# Tuning a minibinder against a Fat 4 cadherin domain

The starting design was a 90-residue minibinder that laid an extended loop and two helices against a cadherin domain of human protocadherin Fat 4. All structures and binding outcomes described here are computed predictions, not measurements.

Target sequence: SRPVYSFDIPEDTIPGSLVAAILATDDDSGVNGEITYIVNEDDEDGIFFLNPITGVFNLTRLLDYEVQQYYILTVRAEDGGGQFTTIRVYFNILDVNDNPPIF

Starting binder: GPPKIEPLVNFATGNYTADDLIAVIRHMADRVIVHIRSTPADEAERILREMLRLFDGIREQAKNLPGYEKVLAAQDEATRRVREAIRAKQ

Predicted structure:
């Protein structure tokens, strides 16, 4: 079973903003204590950037709930010994109710 | 064994505490320190600058948070730790 983590992101979030952080830990130290965060190439959308060292996600572009309501990224954390763990990260885009109904 | 991954903070909803941010800040520094031990000094300086940019983002997003001064102190300490690790490479 693969963990799935969900983060709610309002559609009016300003590009450049930090949106989420994940934490990878390893019992090993030294060479095996190094962790690299990697987004699966097929899931790279150009919208969410994951820092490979810190595990912090930034928003890089404007969101539009009407265009896309969610993003799913497969993320792996790889240690220095080549072992890794994969999770799914869901970014659920929240509709900001500042639009009047369309008639 | 393989690493374990956990969610730590959702910045966008503002549903976090100063202690949550302190944990993130300390973890970022820990990860950076581990990485810079195996990187050339000029690359380590770039990694430090990237961490400081993320710290700026945390400061801006959390400036009205109760306990904000503790977040700033944690950032200062994390920065000191990373700078010390870079100096050790020289």
């Amino acid at each position: 079973s693969r963990p799935v983590y969900s983060f709610d992101i309002p559609e009016d979030t300003i590009p450049g903003s930090l949106v989420a952080a994940i934490l990878a830990t390893d019992d090993d130290s030294g060479v095996n204590g190094e962790i690299t965060y990697i987004v699966n190439e097929d899931d790279e959308d150009g919208i969410f950037f994951l820092n490979p060292i810190t595990g912090v996600f930034n928003l890089t572009r404007l969101l539009d709930y009407e265009v896309q309501q969610y993003y799913i990224l497969t993320v792996r954390a790889e240690d220095g010994g080549g072992q890794f763990t994969t999770i799914r990260v869901y970014f659920n885009i929240l509709d900001v109710n500042d639009n009047p109904p369309i008639f | 064994g393989p690493p374990k991954i956990e969610p730590l903070v959702n910045f966008a909803t503002g549903n976090y505490t100063a202690d949550d941010l302190i944990a993130v800040i300390r973890h970022m520094a820990d990860r950076v320190i581990v990485h810079i031990r195996s990187t050339p000094a000029d690359e380590a300086e770039r990694i430090l600058r990237e961490m400081l940019r993320l710290f700026d983002g945390i400061r801006e997003q959390a400036k009205n948070l109760p306990g904000y001064e503790k977040v700033l102190a944690a950032q200062d300490e994390a920065t000191r730790r990373v700078r010390e690790a870079i100096r050790a490479k020289q």

The binder's N-terminal loop paired with the target backbone at Val19, Ala21, Leu23 and Thr25, while binder Ile5 sat among target Ile22, Ala77, Thr85 and Ile87. The first helix reached target Gly33 through Ile35, and both helices covered target Ile53, Thr54 and Val56.

Each trial mutated the reference, meaning the best binder so far, initially the starting design.

## Trial 1: I5L, A12S, R31Y

Predicted affinity fell sharply with I5L, A12S and R31Y. Binder Ile5 had occupied its largely hydrophobic pocket, Ala12 had touched target Ile9 and Val19, and Arg31 had hydrogen-bonded to the backbone of target Gly33. The mutant could not be placed reliably, so its contacts offered no explanation.

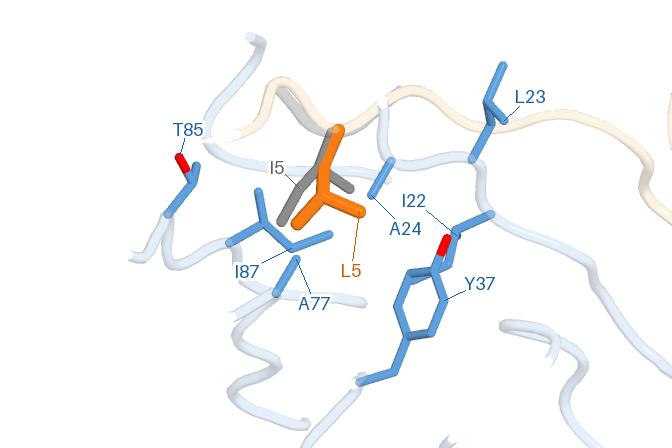
I5L is shown with the old side chain gray, the new one orange, and target residues including Ile22, Ala77 and Ile87 blue. Each close-up shows one of several predicted models, with close polar atoms joined by dashes; the text counts only contacts that most of the models share.

## Trial 2: G1Q, V34N, H35Y

Together, G1Q, V34N and H35Y made a poorer predicted binder. Binder position 1 stayed peripheral. In the first helix, Asn34 traded contact with target Glu34 for a hydrogen bond to the target's Gly33 backbone, and Tyr35 lacked histidine's bond to Glu34. Loosening the hold on that glutamate may have mattered, although no mutation was isolated.

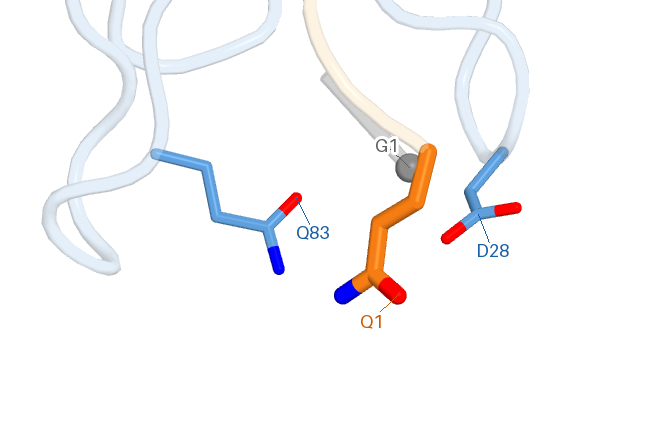
G1Q is shown with target Asp28 and Gln83.

## Trial 3: R31P

Computed binding went down with R31P. Arginine had bonded to the backbone of target Gly33 and leaned on target Ile35 and Ile53, whereas proline only grazed this surface. Proline cannot donate a hydrogen bond and may also have strained the first helix.

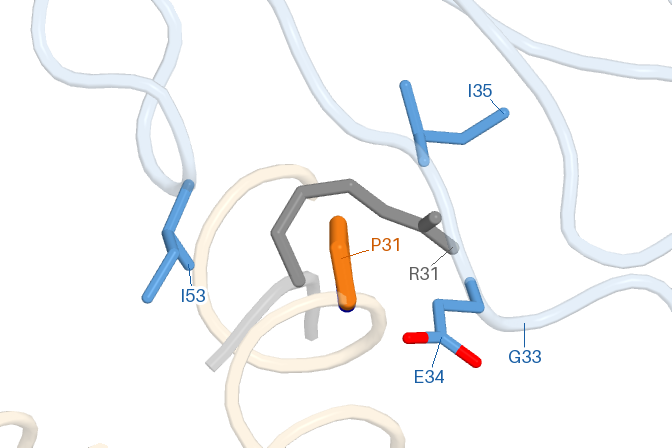
R31P is shown with target Gly33, Glu34, Ile35 and Ile53.

## Trial 4: L54E

L54E raised predicted affinity and became the reference. In the second helix, glutamate kept leucine's contacts with target Thr54 and Val56, reached target Leu18, and hydrogen-bonded to target Asn51 and Thr54. This partly polar patch probably suited a carbon stem ending in hydrogen-bond acceptors.

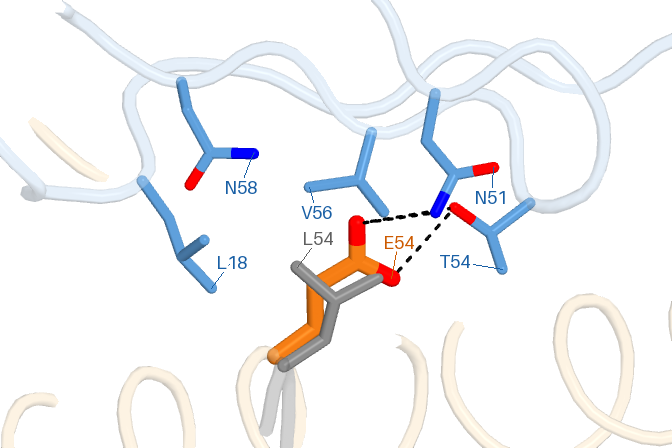
L54E is shown with target Leu18, Asn51, Thr54 and Val56.

## Trial 5: I5V

I5V was predicted to be harmless but was not kept. The shorter loop residue retained its backbone bond to target Tyr5 and most pocket contacts, exchanging target Ala77 for Ala24.

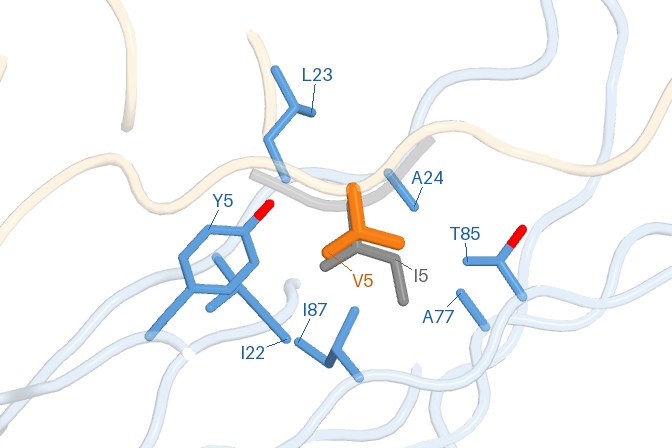
I5V is shown with target Tyr5, Ile22, Ala24 and Ala77.

## Trial 6: V9F, F11I, E54F

Combining V9F, F11I and E54F gave a far poorer predicted binder. Binder Val9 and Phe11 had paired with the target backbone at Ala21 and Val19, and phenylalanine could not supply the side-chain hydrogen bonds of binder Glu54. No trustworthy bound arrangement emerged, leaving the cause unresolved.

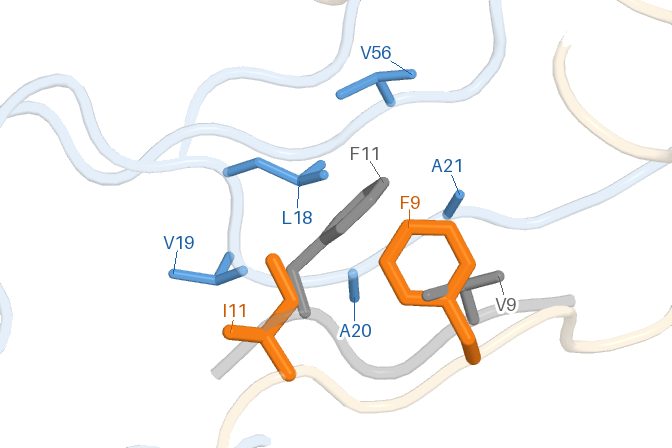
F11I and V9F are shown with target Leu18, Val19, Ala20 and Ala21.

## Trial 7: G1Y, I5W, F11K

G1Y, I5W and F11K left computed binding about level, and the reference stood. Binder Tyr1 made backbone hydrogen bonds to target Asp28 and Gln83, and Trp5 extended across the pocket to target Tyr37 and Val75. Binder Lys11, however, gave up phenylalanine's hold on target Leu18 through Ala21. Gains and losses may have cancelled.

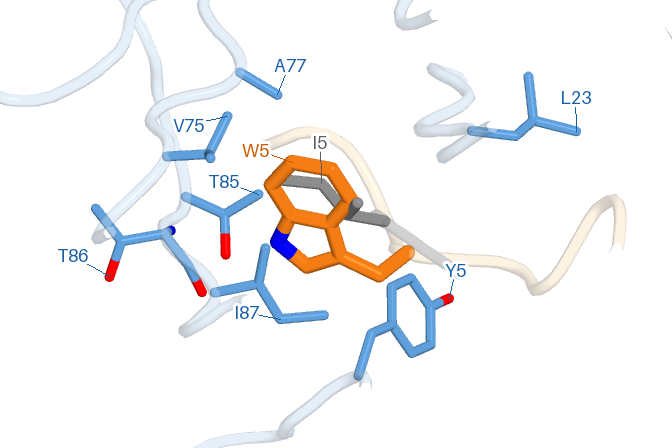
I5W is shown with target Tyr5, Val75, Thr86 and Ile87.

## Trial 8: E6V, A12L, E54L

The set E6V, A12L and E54L was expected to hurt binding. Binder Val6 kept its backbone pairing with target Leu23, and Leu12 touched more of the target, but Leu54 lost the hydrogen bonds to target Asn51 and Thr54. Because this reversed trial 4, that loss was a plausible contributor.

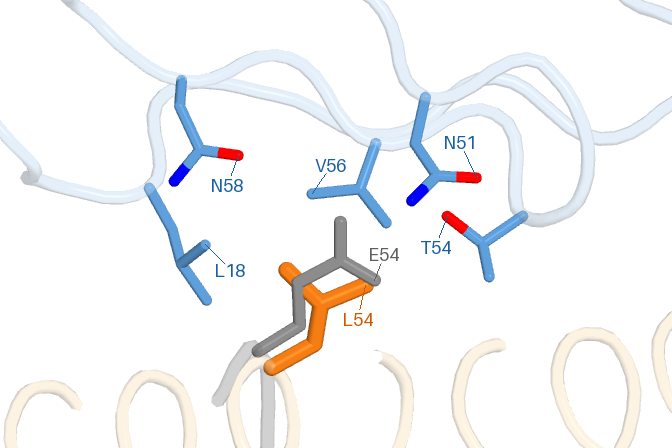
E54L is shown with target Leu18, Asn51, Thr54 and Val56.

## Trial 9: L8Y

Predicted affinity hardly moved with L8Y, which was set aside. Leucine had paired with the backbone of target Ala21 and touched target Leu23; tyrosine instead lay against target Tyr5 and Phe7. Binder Pro7 picked up backbone pairing with target Leu23, suggesting a compensating shift in the loop.

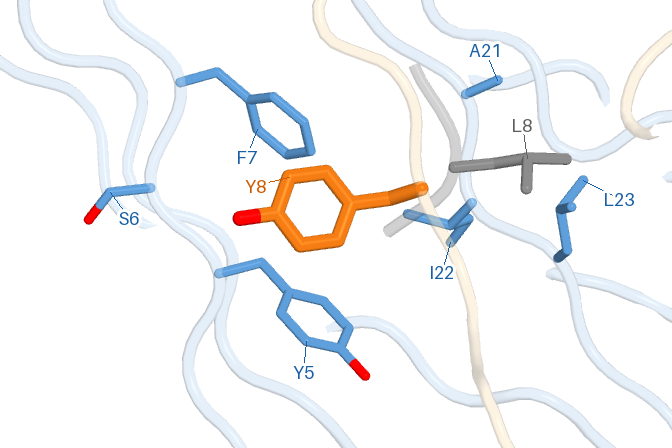
L8Y is shown with target Tyr5, Phe7, Ala21 and Leu23.

## Trial 10: L8F, T13K, H35I

With L8F, T13K and H35I, computed binding dropped steeply. Binder Phe8 added packing against target Ala21 and Ile22, but Lys13 only brushed target Asp8, and binder Ile35 lost histidine's contact with target Glu34. Binder Asn10 also lost its bond to the target's Asp8 backbone. These scattered losses could not be pinned on one mutation.

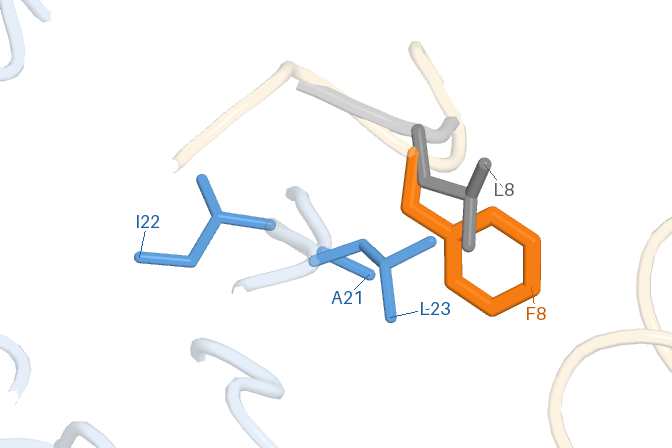
L8F is shown with target Ala21, Ile22 and Leu23.

## Trial 11: M28F, R31L, V32F

M28F, R31L and V32F were predicted to be very harmful together. Binder Met28 had rested on target Thr54 and Val56, Arg31 had bonded to the target backbone at Val31 and Gly33, and Val32 had made little contact. Crowding or lost hydrogen bonds might explain the result, but there was no dependable model of the complex to check.

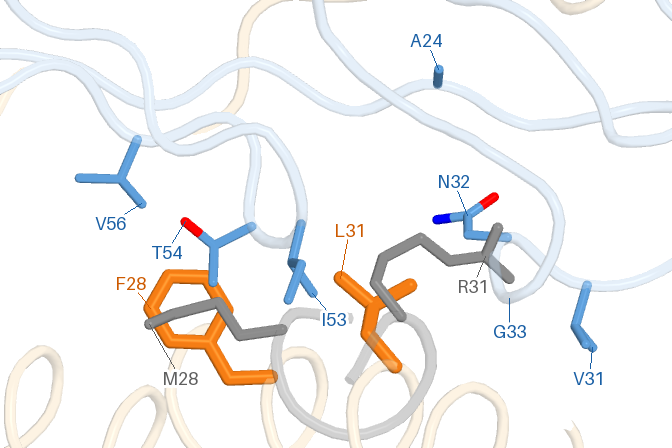
R31L and M28F are shown with target Val31, Gly33, Thr54 and Val56.

## Trial 12: R31N

R31N produced a better predicted binder and was carried forward. Arginine's bonds to the target backbone at Val31 and Gly33 gave way to asparagine's at Ile35 and Ile53. Binder His35 also gained a bond to the target's Ile35 backbone, and binder Met51 met target Thr54. The compact amide may have let the helices settle more snugly.

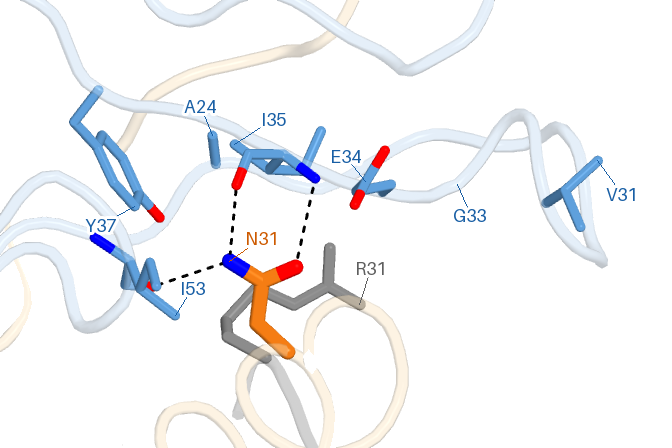
R31N is shown with target Val31, Gly33, Ile35 and Ile53.

## Trial 13: I5V, L8W, M51G

Predicted affinity fell after I5V, L8W and M51G. Binder Val5 lost target Ile22 and Ala77 while gaining Ala24, Trp8 spread over target Ala21 through Leu23, and Gly51 lost target Thr54. Binder Glu54's hydrogen bond to that threonine also disappeared. I5V alone had been neutral earlier, so the other mutations or their combination seemed likelier causes; glycine often destabilizes helices.

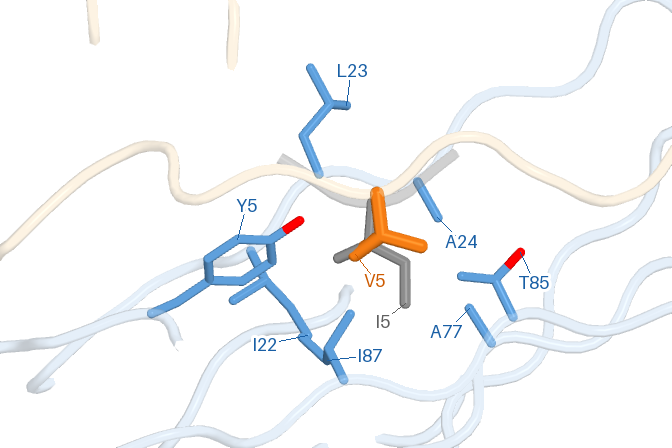
I5V is shown with target Ile22, Ala24, Thr85 and Ile87.

## Trial 14: V34A

V34A made little difference to computed binding, so the reference stayed. Alanine still touched target Glu34. Binder His35 and Ser38 lost hydrogen bonds to that glutamate, while His35 gained contact with target Thr36.

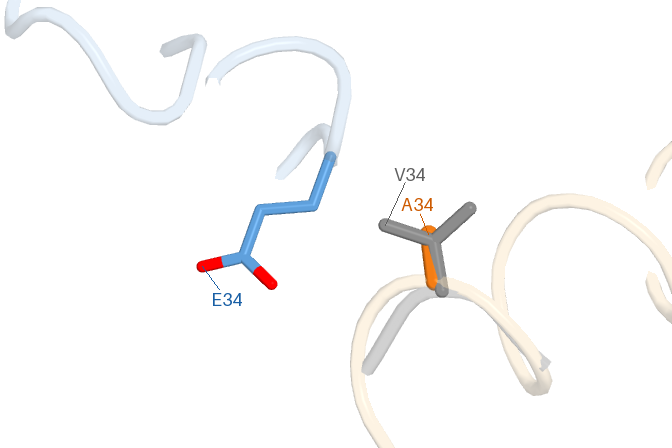
V34A is shown with target Glu34.

## Trial 15: E6G, L8G, V34A

Computed binding went up with E6G, L8G and V34A, and all three entered the reference. Binder Gly6 kept its pairing with target Leu23 and added a backbone bond to target Tyr5, which binder Ile5 gave up. Binder Gly8 largely withdrew, Ala34 stayed against target Glu34, and Lys4 gained a salt bridge to target Asp27. Since V34A alone had been neutral, the flexible glycines may have helped the loop reseat, though neither was tested separately.

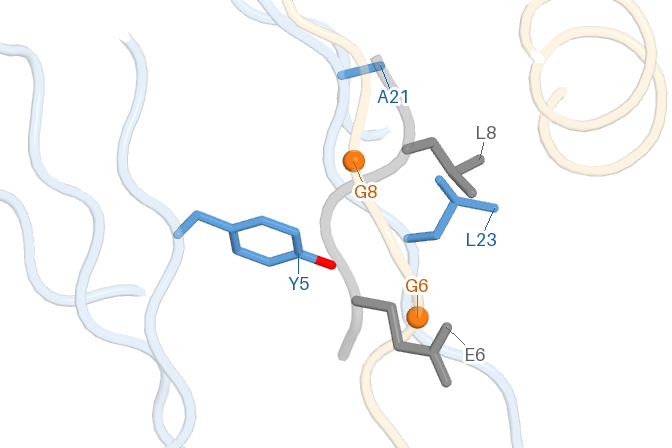
E6G and L8G are shown with target Tyr5, Ala21 and Leu23.

## Trial 16: K4L

K4L was expected neither to help nor to hurt, and was not adopted. Leucine lost the salt bridge but still touched target Asp27 and paired with the backbone of target Thr25, suggesting that the charge was dispensable.

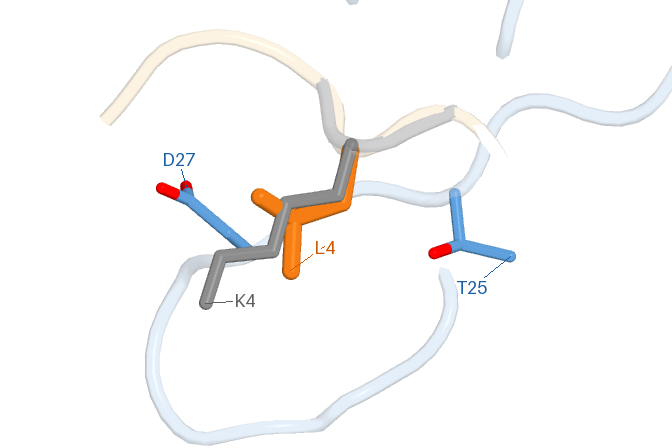
K4L is shown with target Thr25 and Asp27.

## Trial 17: I47F

I47F left predicted affinity essentially unchanged and was not retained. From the second helix, either hydrophobic side chain could rest on target Ile53, although binder Met51 lost contact with target Thr54 in the mutant.

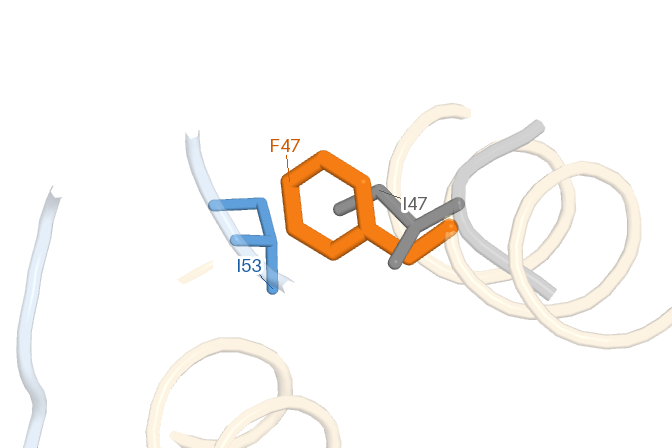
I47F is shown with target Ile53.

## The resulting design and what the target favors

The best design came from trial 15 and carried E6G, L8G, R31N, V34A and L54E. It was a far better predicted binder than the start, with a confidently modelled interface.

Final binder: GPPKIGPGVNFATGNYTADDLIAVIRHMADNVIAHIRSTPADEAERILREMLREFDGIREQAKNLPGYEKVLAAQDEATRRVREAIRAKQ

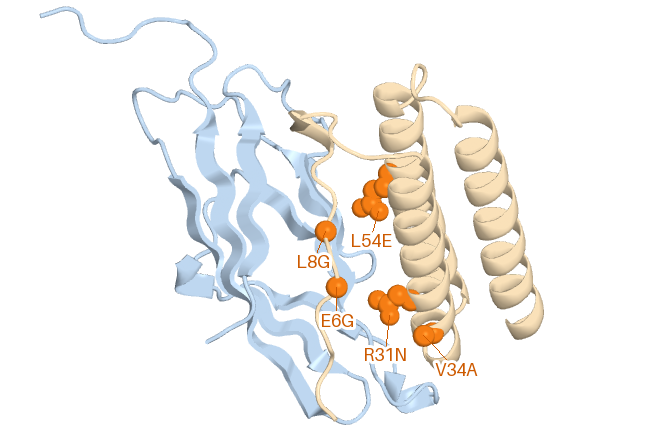
The final complex is shown with the target pale blue, the binder pale orange, and side chains that differ from the start as orange spheres.

The predictions favored a binder loop paired with the target backbone between Val19 and Thr25, with a hydrophobic side chain at binder position 5 and Phe11 lying over target Leu18 through Ala21. Glycines at binder positions 6 and 8 were favored as a set with Ala34.

On the binder's helices, the clearest preferences were polar: Asn31 bonding to the target backbone at Ile35 and Ile53, and Glu54 bonding to target Asn51 and Thr54. Binder Met28, His35, Ile47 and Met51 supplied the surrounding contacts, with phenylalanine tolerated at 47. The predictions argued against proline at binder position 31 and leucine at 54. Less certainly, because those mutations came in groups, they also disfavored bulky hydrophobic residues at 31, phenylalanine at 54, replacing His35, and glycine at 51.